A nanobody against an HTH iclR-type domain-containing protein from Bacillota

The target sequence: MKLTPAKLRYLLTIAALEKTGDGIRCIDIAVQLGVSRASACRMLSAFAGEGILSQEPDRTVRLTEAGRRMAQGYEDRFGQLYPFFHETLELSPYDARECAMALCASLSQGSMTALCESLDMKAGLPGC

The starting nanobody: EVQLVESGGGLVQAGGSLRLSCVASGIILSGRWLAWYRQPPGNERDWVATIKGDKTHYADSVKGRFTVSRDNAKNTLYLQMNSLEPEDTATYYCWDILLDIWGQGTLVTVSS

Computed backbone of the complex, before any changes:
Amino acid sequence: MKLTPAKLRYLLTIAALEKTGDGIRCIDIAVQLGVSRASACRMLSAFAGEGILSQEPDRTVRLTEAGRRMAQGYEDRFGQLYPFFHETLELSPYDARECAMALCASLSQGSMTALCESLDMKAGLPGC
Amino acid sequence: EVQLVESGGGLVQAGGSLRLSCVASGIILSGRWLAWYRQPPGNERDWVATIKGDKTHYADSVKGRFTVSRDNAKNTLYLQMNSLEPEDTATYYCWDILLDIWGQGTLVTVSS
């Protein structure tokens, strides 16, 4: 599934919060992303409907195995692109982040693979 | 909720040293792309340093004087600042690059 930039921010935030072991609620996501609780709840319900999240009996959410693989895949893409923009192109960390996030969200898997293989060969960055 | 909280700022004489801390809650800092930025009075935020794993990178203006490090056991990012100059006067921020999460900043003032 291809995520919009907004959905990607939600997914990565959920993955980071889940690692602390605490249950994740709509309000936790809403506070972290600066969105309304209604917007956060709607997005989390959509993710649950898509099989990315599961809702727990206590009204918290967790990533499914598919959701976790997806989050890890996008984190891996970022880790491959960010050093190219920051180290090779010498962009500021902020600009490098903006470029890497835009490509993470926009590129097809095939295009991303081709780009990462090119970056590994020319820039010595970690493989895809 | 994820929070990054900087501390350790203050007034210091030129040539002095200061260590800043950034303590994280709600997120584990180990393995993450982290940065220090600073905002001089009346200016935009300028990049200072970046750390990921064992790799560090520094702005030319601070290279050789500043060292970024991380203590995973304390979930804390550090910035050791040596040979401070009046031009280093700024509010210093830590930043989680991937999530775009900033701390509230700590003020460092370097007097002549």
């Amino acid at each position: 599934m291809k995520l919009t930039p907004a959905k990607l921010r939600y997914l990565l935030t959920i993955a980071a919060l889940e690692k602390t072991g605490d249950g994740i609620r709509c309000i936790d996501i809403a506070v972290q992303l600066g969105v309304s609780r209604a917007s956060a709840c709607r997005m989390l319900s959509a993710f649950a409907g898509e099989g990315i999240l599961s809702q727990e009996p206590d009204r918290t959410v967790r990533l499914t195995e598919a959701g976790r693989r997806m989050a890890q895949g996008y984190e891996d893409r970022f880790g491959q692109l960010y050093p190219f923009f920051h180290e090779t192109l010498e962009l500021s960390p902020y600009d490098a982040r903006e470029c890497a996030m835009a490509l993470c969200a926009s590129l097809s898997q095939g295009s991303m693979t081709a780009l990462c293989e090119s970056l590994d060969m020319k820039a010595g960055l970690p493989g895809c | 909720e994820v929070q990054l909280v900087e501390s350790g700022g203050g007034l210091v004489q030129a040539g002095g040293s200061l260590r800043l801390s950034c303590v994280a809650s709600g997120i584990i800092l180990s393995g993450r792309w982290l940065a220090w930025y600073r905002q001089p009075p009346g200016n935009e935020r300028d990049w200072v340093a970046t750390i990921k794993g064992d790799k560090t990178h520094y702005a030319d203006s601070v290279k050789g004087r500043f060292t970024v490090s991380r203590d995973n056991a304390k979930n804390t990012l550090y910035l050791q600042m040596n040979s401070l100059e009046p031009e280093d006067t700024a509010t210093y921020y830590c930043w989680d690059i991937l999530l775009d999460i900033w701390g509230q900043g700590t003020l460092v003032t370097v007097s002549s």

The site is mostly helical. The nanobody's CDR3 lies against target L12, F78, Y82 and R97, while its framework residues Y37 and W47 rest on target P93. Its CDR1 reaches target A16 and F78, and its CDR2 meets target E87. All structures and binding effects here are computed predictions, not bench measurements. Numbering runs sequentially along each chain, with no antibody scheme, and every mutation is in the nanobody.

Trial 1 is I97P+L98H+L99N. I97 packs against target Y82 and R97, L98 against target L12 and F78, and L99 against target L12. The backbones of I97 and L98 also hydrogen-bond to target R97. The predicted interaction is greatly weakened, and no reliable pose emerges. Proline may distort that backbone, while the polar replacements probably suit the nonpolar surface poorly.

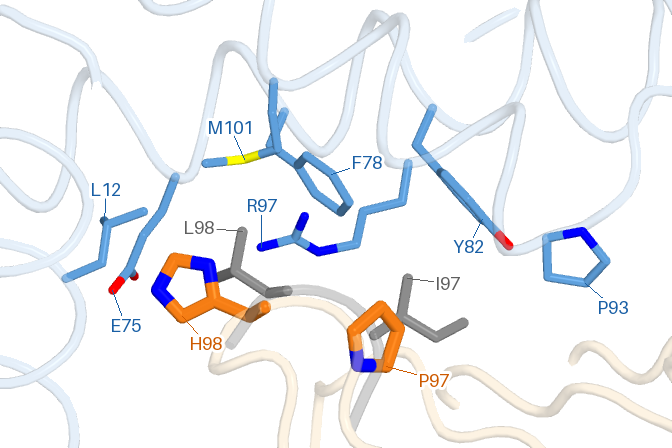
L98H and I97P laid onto the earlier pose near target L12, F78, Y82 and R97, with old side chains gray, new ones orange and target residues blue. Only one of the repeated predictions is pictured each time, with dashes for its possible hydrogen bonds; the text follows the consensus of the predictions, so the two can differ.

Trial 2, G26F+I28L+I101G, changes the rim. G26 grazes target A16, L17 and T20, I28 grazes target K19, and I101 grazes target Q32. With these mutations, the target is expected to be held far more weakly, and the model cannot place the nanobody with confidence. Such light contacts hardly explain that, but removing one glycine and adding another could reshape the loops.

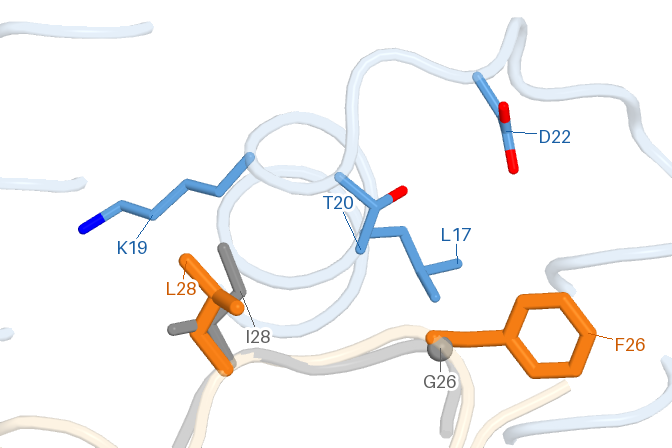
G26F and I28L laid onto the earlier pose beside target L17, K19 and T20.

Trial 3 is G26K+R32D+L98N. G26 and R32 both brush target A16, and L98 sits against target L12 and F78. This variant is predicted to bind much worse, with no dependable pose. Losing leucine's hydrophobic packing is a plausible cause, though G26 is again replaced too.

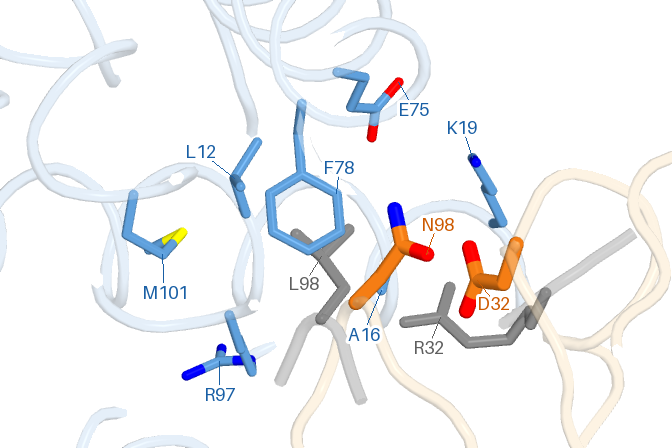
L98N and R32D with target L12, A16, K19 and F78.

Trial 4 is W33E+I97L+D100N. W33 covers target F78, Y82 and P83, I97 meets target Y82 and R97, and D100 lies against that same arginine. Modelled with the target, this looks like a far weaker binder, its placement uncertain. A carboxylate is probably a poor partner for the aromatic patch, and D100N removes a negative charge beside an arginine.

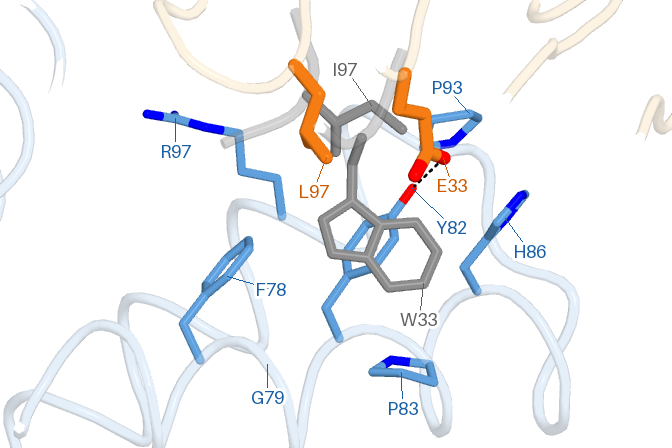
I97L and W33E with target F78, Y82, P83 and R97.

Trial 5 is I28Q+H57N+L99D. I28 skims target K19, H57 packs against target E87, and L99 against target L12. The mutations make predicted binding weaker. Q28 finds no lasting partner, N57 only brushes target H86 and E87, and D99 only brushes target L12, A16 and R97. Nanobody V2 loses its hold on target Q32, and nanobody R32 comes close to the like-charged target K19. An aspartate facing leucine is a likely contributor.

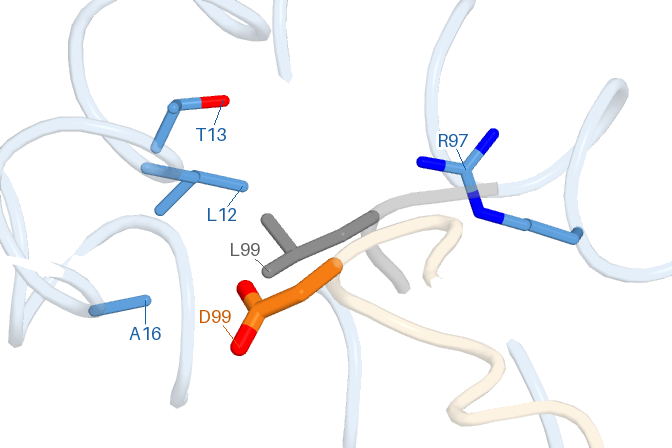
L99D with target L12, T13, A16 and R97.

Trial 6 is I27F+I97D+L98V. I27 rests on target A16, while I97 and L98 span target L12, F78, Y82 and R97. The computed interaction is greatly weakened, and no pose can be trusted. Aspartate might seem a match for the arginine, but it probably cannot replace isoleucine's packing, and valine has less reach than leucine.

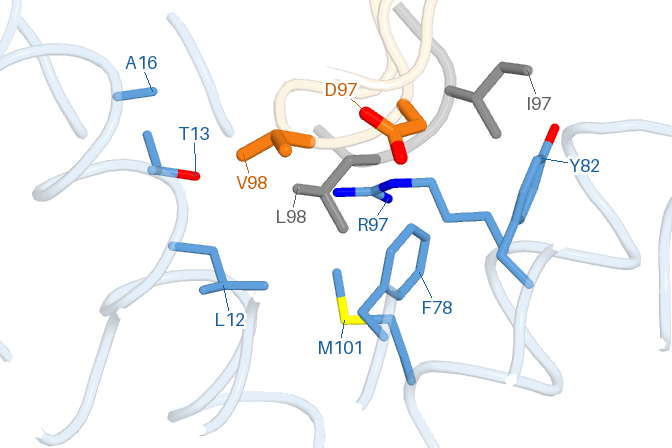
L98V and I97D with target L12, F78, Y82 and R97.

Trial 7 is I28L+R32K+W33F. I28 and R32 lightly touch target K19 and A16 respectively, and W33 covers target F78, Y82 and P83. Should these be adopted, the predicted hold is weaker. F33 keeps those partners and adds target G79, K32 grazes target E75, and L28 has no steady contact. Nanobody L99 gains target A16 as V2 loses target L17. These modest exchanges do not explain the decline.

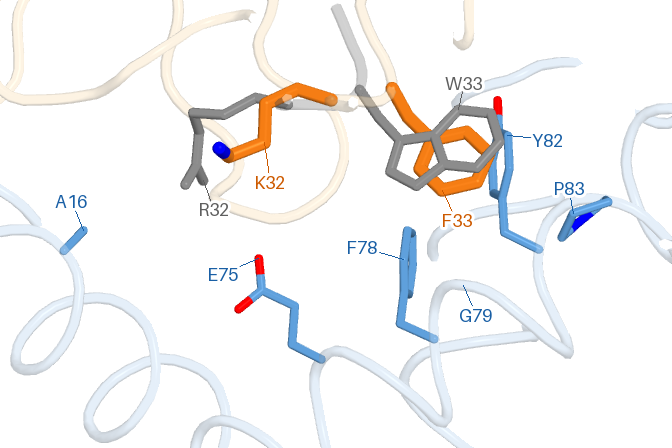
W33F and R32K with target E75, F78, G79, Y82 and P83.

Trial 8 is I28T+R32H+H57N. I28 and R32 sit at the edge, by target K19 and A16, and H57 packs against target E87. This variant is predicted to bind better and becomes the best design so far. Neither T28 nor H32 makes steady contact, and N57 only skims target H86 and E87. Nanobody T50 and L99 gain packing on target P93 and A16 respectively, while V2, I27 and W33 each give some up. The benefit may be indirect, and since H57N also appears in trial 5, it is evidently not enough to guarantee a gain.

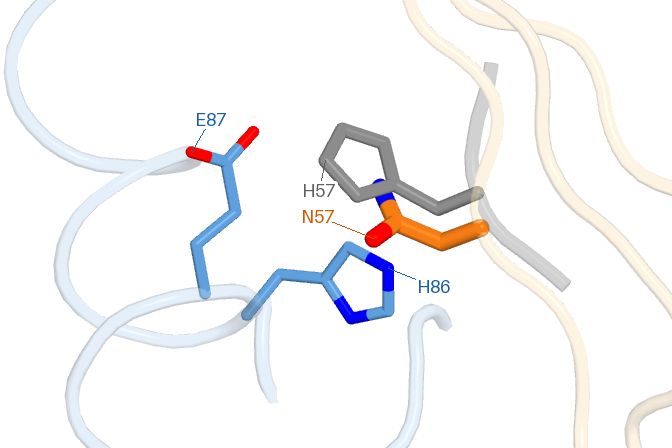
H57N beside target H86 and E87.

Trial 9, built on that design, is I97E+L98Q+D100P. I97 meets target Y82, L98 meets target L12, E75 and F78, and all three positions engage target R97. In the model this is a far weaker binder, without a convincing pose. Polar side chains probably forfeit the hydrophobic packing, and proline may strain the loop.

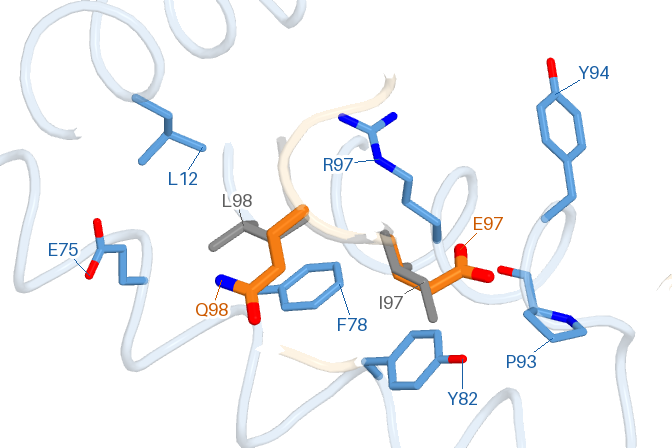
L98Q and I97E laid onto the earlier pose near target L12, F78, Y82 and R97.

Trial 10 is T28I+W33F+N57R. T28 has no steady partner, W33 covers target F78, G79 and Y82, and N57 skims target H86 and E87. Together they make computed binding weaker. I28 packs on target K19, F33 adds target P83, and R57 forms a salt bridge with target E87. But the pose shifts, and although I97 gains target F78, nanobody W47 and T50 leave target P93 and Y37 loses its hydrogen bond to the target Y94 backbone. The new contacts may not repay those losses.

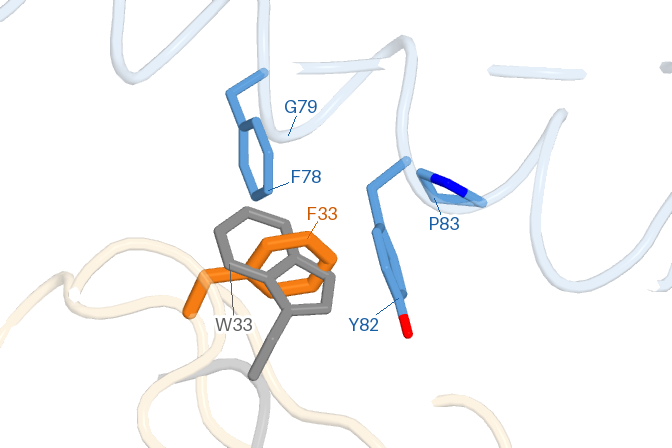
W33F with target F78, G79, Y82 and P83.

Trial 11 is K55Y+I97Q+L98W. K55 forms a salt bridge with target E87, and I97 and L98 occupy the patch around target F78 and R97. The predicted interaction is greatly weakened, with no settled pose. Tryptophan is hydrophobic but may be too bulky here, though the polar Q97 and the lost charge at 55 could also be responsible.

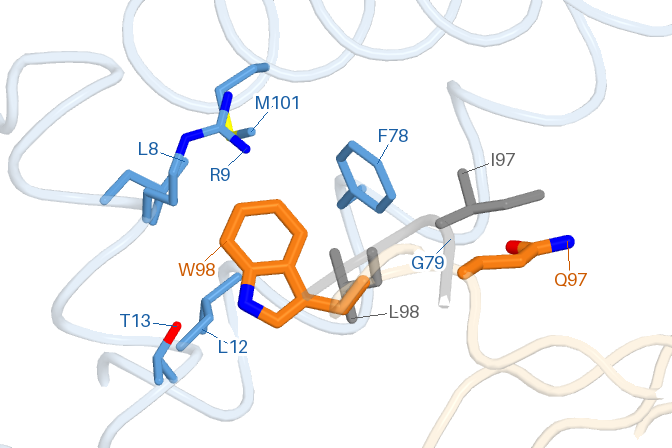
L98W and I97Q with target L8, L12, F78 and M101.

Trial 12 is T50Y+K55R+L98D. T50 hydrogen-bonds to target H86 and packs on target P93, K55 pairs with target E87, and L98 lies against target L12, E75 and F78. With these in place, the target is expected to be held far more weakly. The nanobody docks differently: Y50 meets target I27, D28 and V31, D98 pairs with target R37, and R55 sits near the like-charged target R25. The added bulk at 50 or charge at 98 probably disfavors the original site.

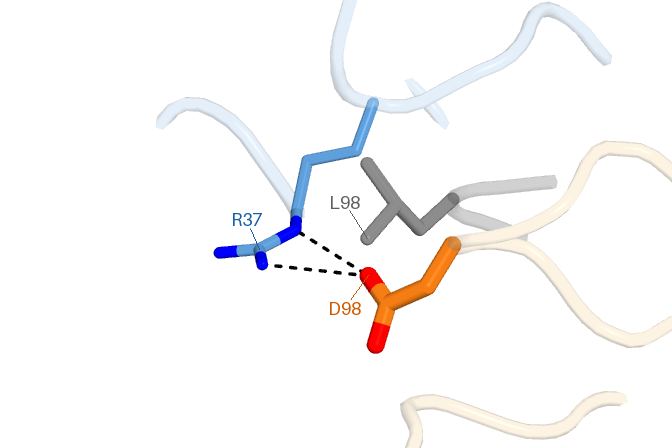
L98D beside target R37, with the old nanobody laid onto the new pose.

Trial 13 is T28S+W33T+K55S. T28 makes no steady contact, W33 covers target F78, G79 and Y82, and K55 pairs with target E87. This variant is predicted to bind much worse, and its pose is unreliable. Giving up the ring and the positive charge at once may be too much, but their effects cannot be separated.

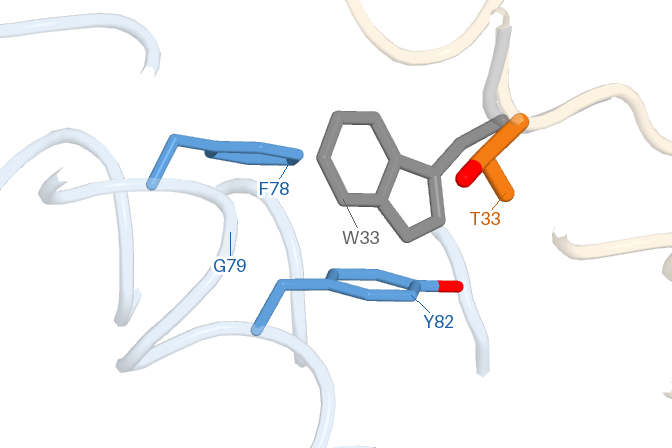
W33T laid onto the earlier pose near target F78, G79 and Y82.

Trial 14 is T50S+K55Y+N57R. T50 contacts target H86 and P93, K55 pairs with target E87, and N57 brushes target H86 and E87. The modelled complex suggests a weaker binder. S50 keeps the hydrogen bond to target H86 but loses target P93. Y55 hydrogen-bonds to target E87, while R57 forms a salt bridge with it and bonds to the target H86 backbone. Again, extra polar contacts may fail to offset lost packing on the proline.

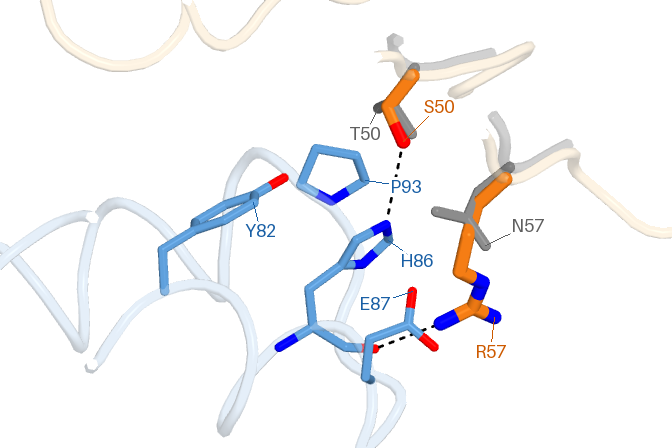
N57R and T50S with target Y82, H86, E87 and P93.

Trial 15 is H32R+W33Y+K55R. H32 has no steady partner, W33 covers target F78, G79 and Y82, and K55 pairs with target E87. The combination makes predicted binding stronger, and it is now the best design so far. Y33 retains target F78 and Y82, R55 retains the salt bridge, and R32 has no lasting contact. These changes preserve aromatic packing and charge pairing, but the contacts do not reveal the source of the gain.

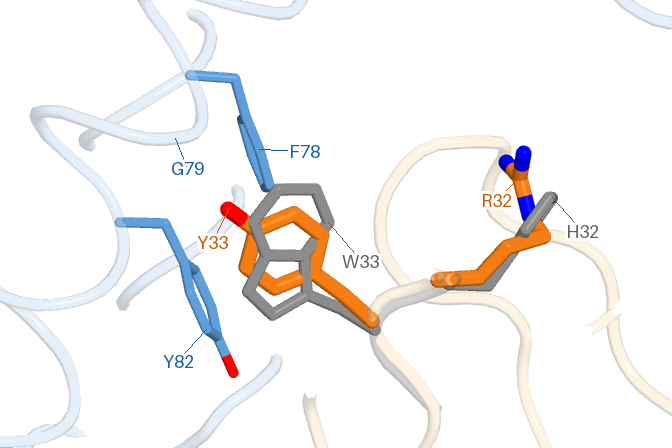
W33Y and H32R with target F78, G79 and Y82.

Trial 16, made on this new design, is G26N+T50L+D100Q. G26 grazes target A16 and T20, T50 contacts target H86 and P93, and D100 now pairs with target R9 while packing on target R97. The computed interaction is greatly weakened, leaving no credible pose. Glutamine cannot form the salt bridge, leucine cannot make threonine's hydrogen bond, and the loop may need its glycine.

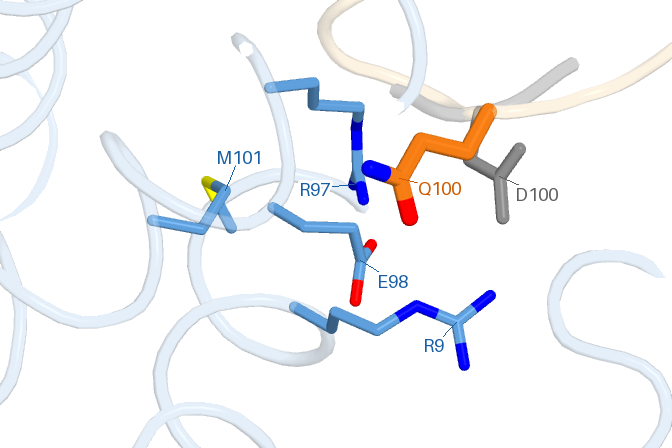
D100Q laid onto the earlier pose near target R9, R97 and E98.

Trial 17 is R32H+Y33T+K52A. Y33 packs against target F78 and Y82, while R32 and K52 have no steady partners. With these adopted, the target is predicted to be held more tightly, so this becomes the best design so far. The pose shifts, with H32 packing on target E75, T33 on target F78 and A52 on target G79. Nanobody I27 and T28 settle on target A16, T28 through a backbone-to-backbone hydrogen bond. Hydrogen bonds from nanobody V2 and Y37 are lost, as is W47's packing on target P93. Smaller side chains at 33 and 52 may let the loops sit closer. T33 also appears in trial 13, so its value seems to depend on its neighbors.

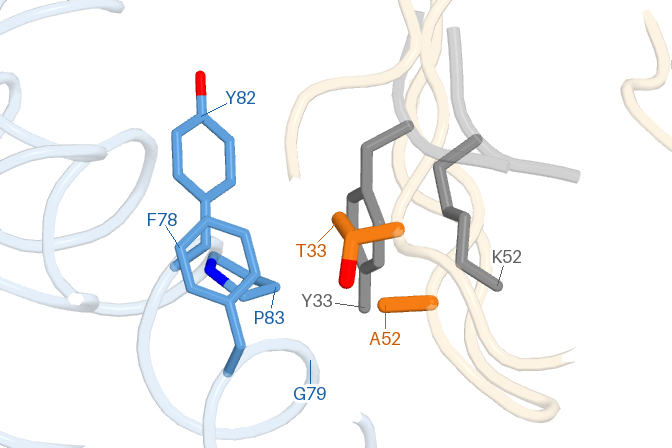
Y33T and K52A with target F78, G79, Y82 and P83.

Trial 18, on that background, is T33L+L98E+D100Y. T33 touches target F78, L98 packs against target L12 and F78, and D100 lies against target Y94 and R97, hydrogen-bonding to the tyrosine. The prediction is much worse binding, with no secure pose. A charge in the hydrophobic patch and a bulky ring replacing the aspartate are both plausible causes.

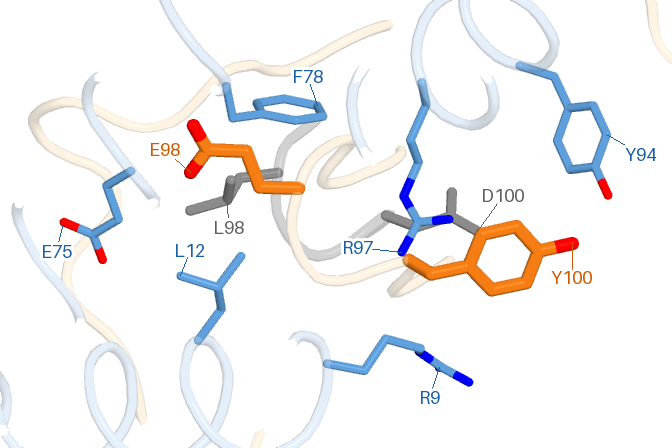
L98E and D100Y with target L12, F78, Y94 and R97.

The best design overall comes from trial 17. It carries I28T+R32H+W33T+K52A+K55R+H57N relative to the start, and is predicted to bind far better, with a confidently modelled interface.

Its sequence: EVQLVESGGGLVQAGGSLRLSCVASGITLSGHTLAWYRQPPGNERDWVATIAGDRTNYADSVKGRFTVSRDNAKNTLYLQMNSLEPEDTATYYCWDILLDIWGQGTLVTVSS

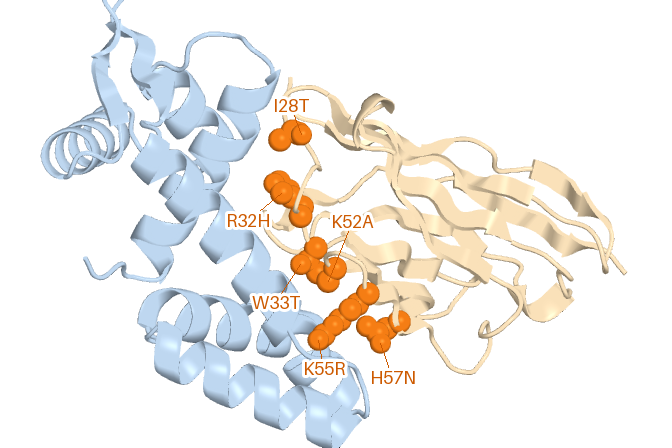
The final complex, with the target pale blue, the nanobody pale orange and side chains that differ from the start as orange spheres.

For this target, the predictions favor leaving CDR3 intact. Nanobody I97, L98 and L99 supply aliphatic side chains for target L12, F78 and Y82, and the backbone at 97 and 98 bonds to target R97. Nanobody D100 offers a small acid beside target Y94 and R97. Every variant altering 97, 98 or 100 fares far worse in the models, as does every one replacing G26, although always alongside other mutations. Aromatic side chains at nanobody 37, 47 and 95 cover the target's H86 to Y94 stretch and are never varied.

Around that core, the predictions favor small residues at 33 and 52 together, facing target F78 and G79, with histidine at 32 by target E75 and threonine at 28 by target A16. They also favor threonine at 50, asparagine at 57 and a positive charge at 55, where the final arginine pairs with target D120. They argue against polar or bulky replacements in the CDR3 core, and against assuming that a new salt bridge, such as nanobody R57 to target E87, improves the whole interface.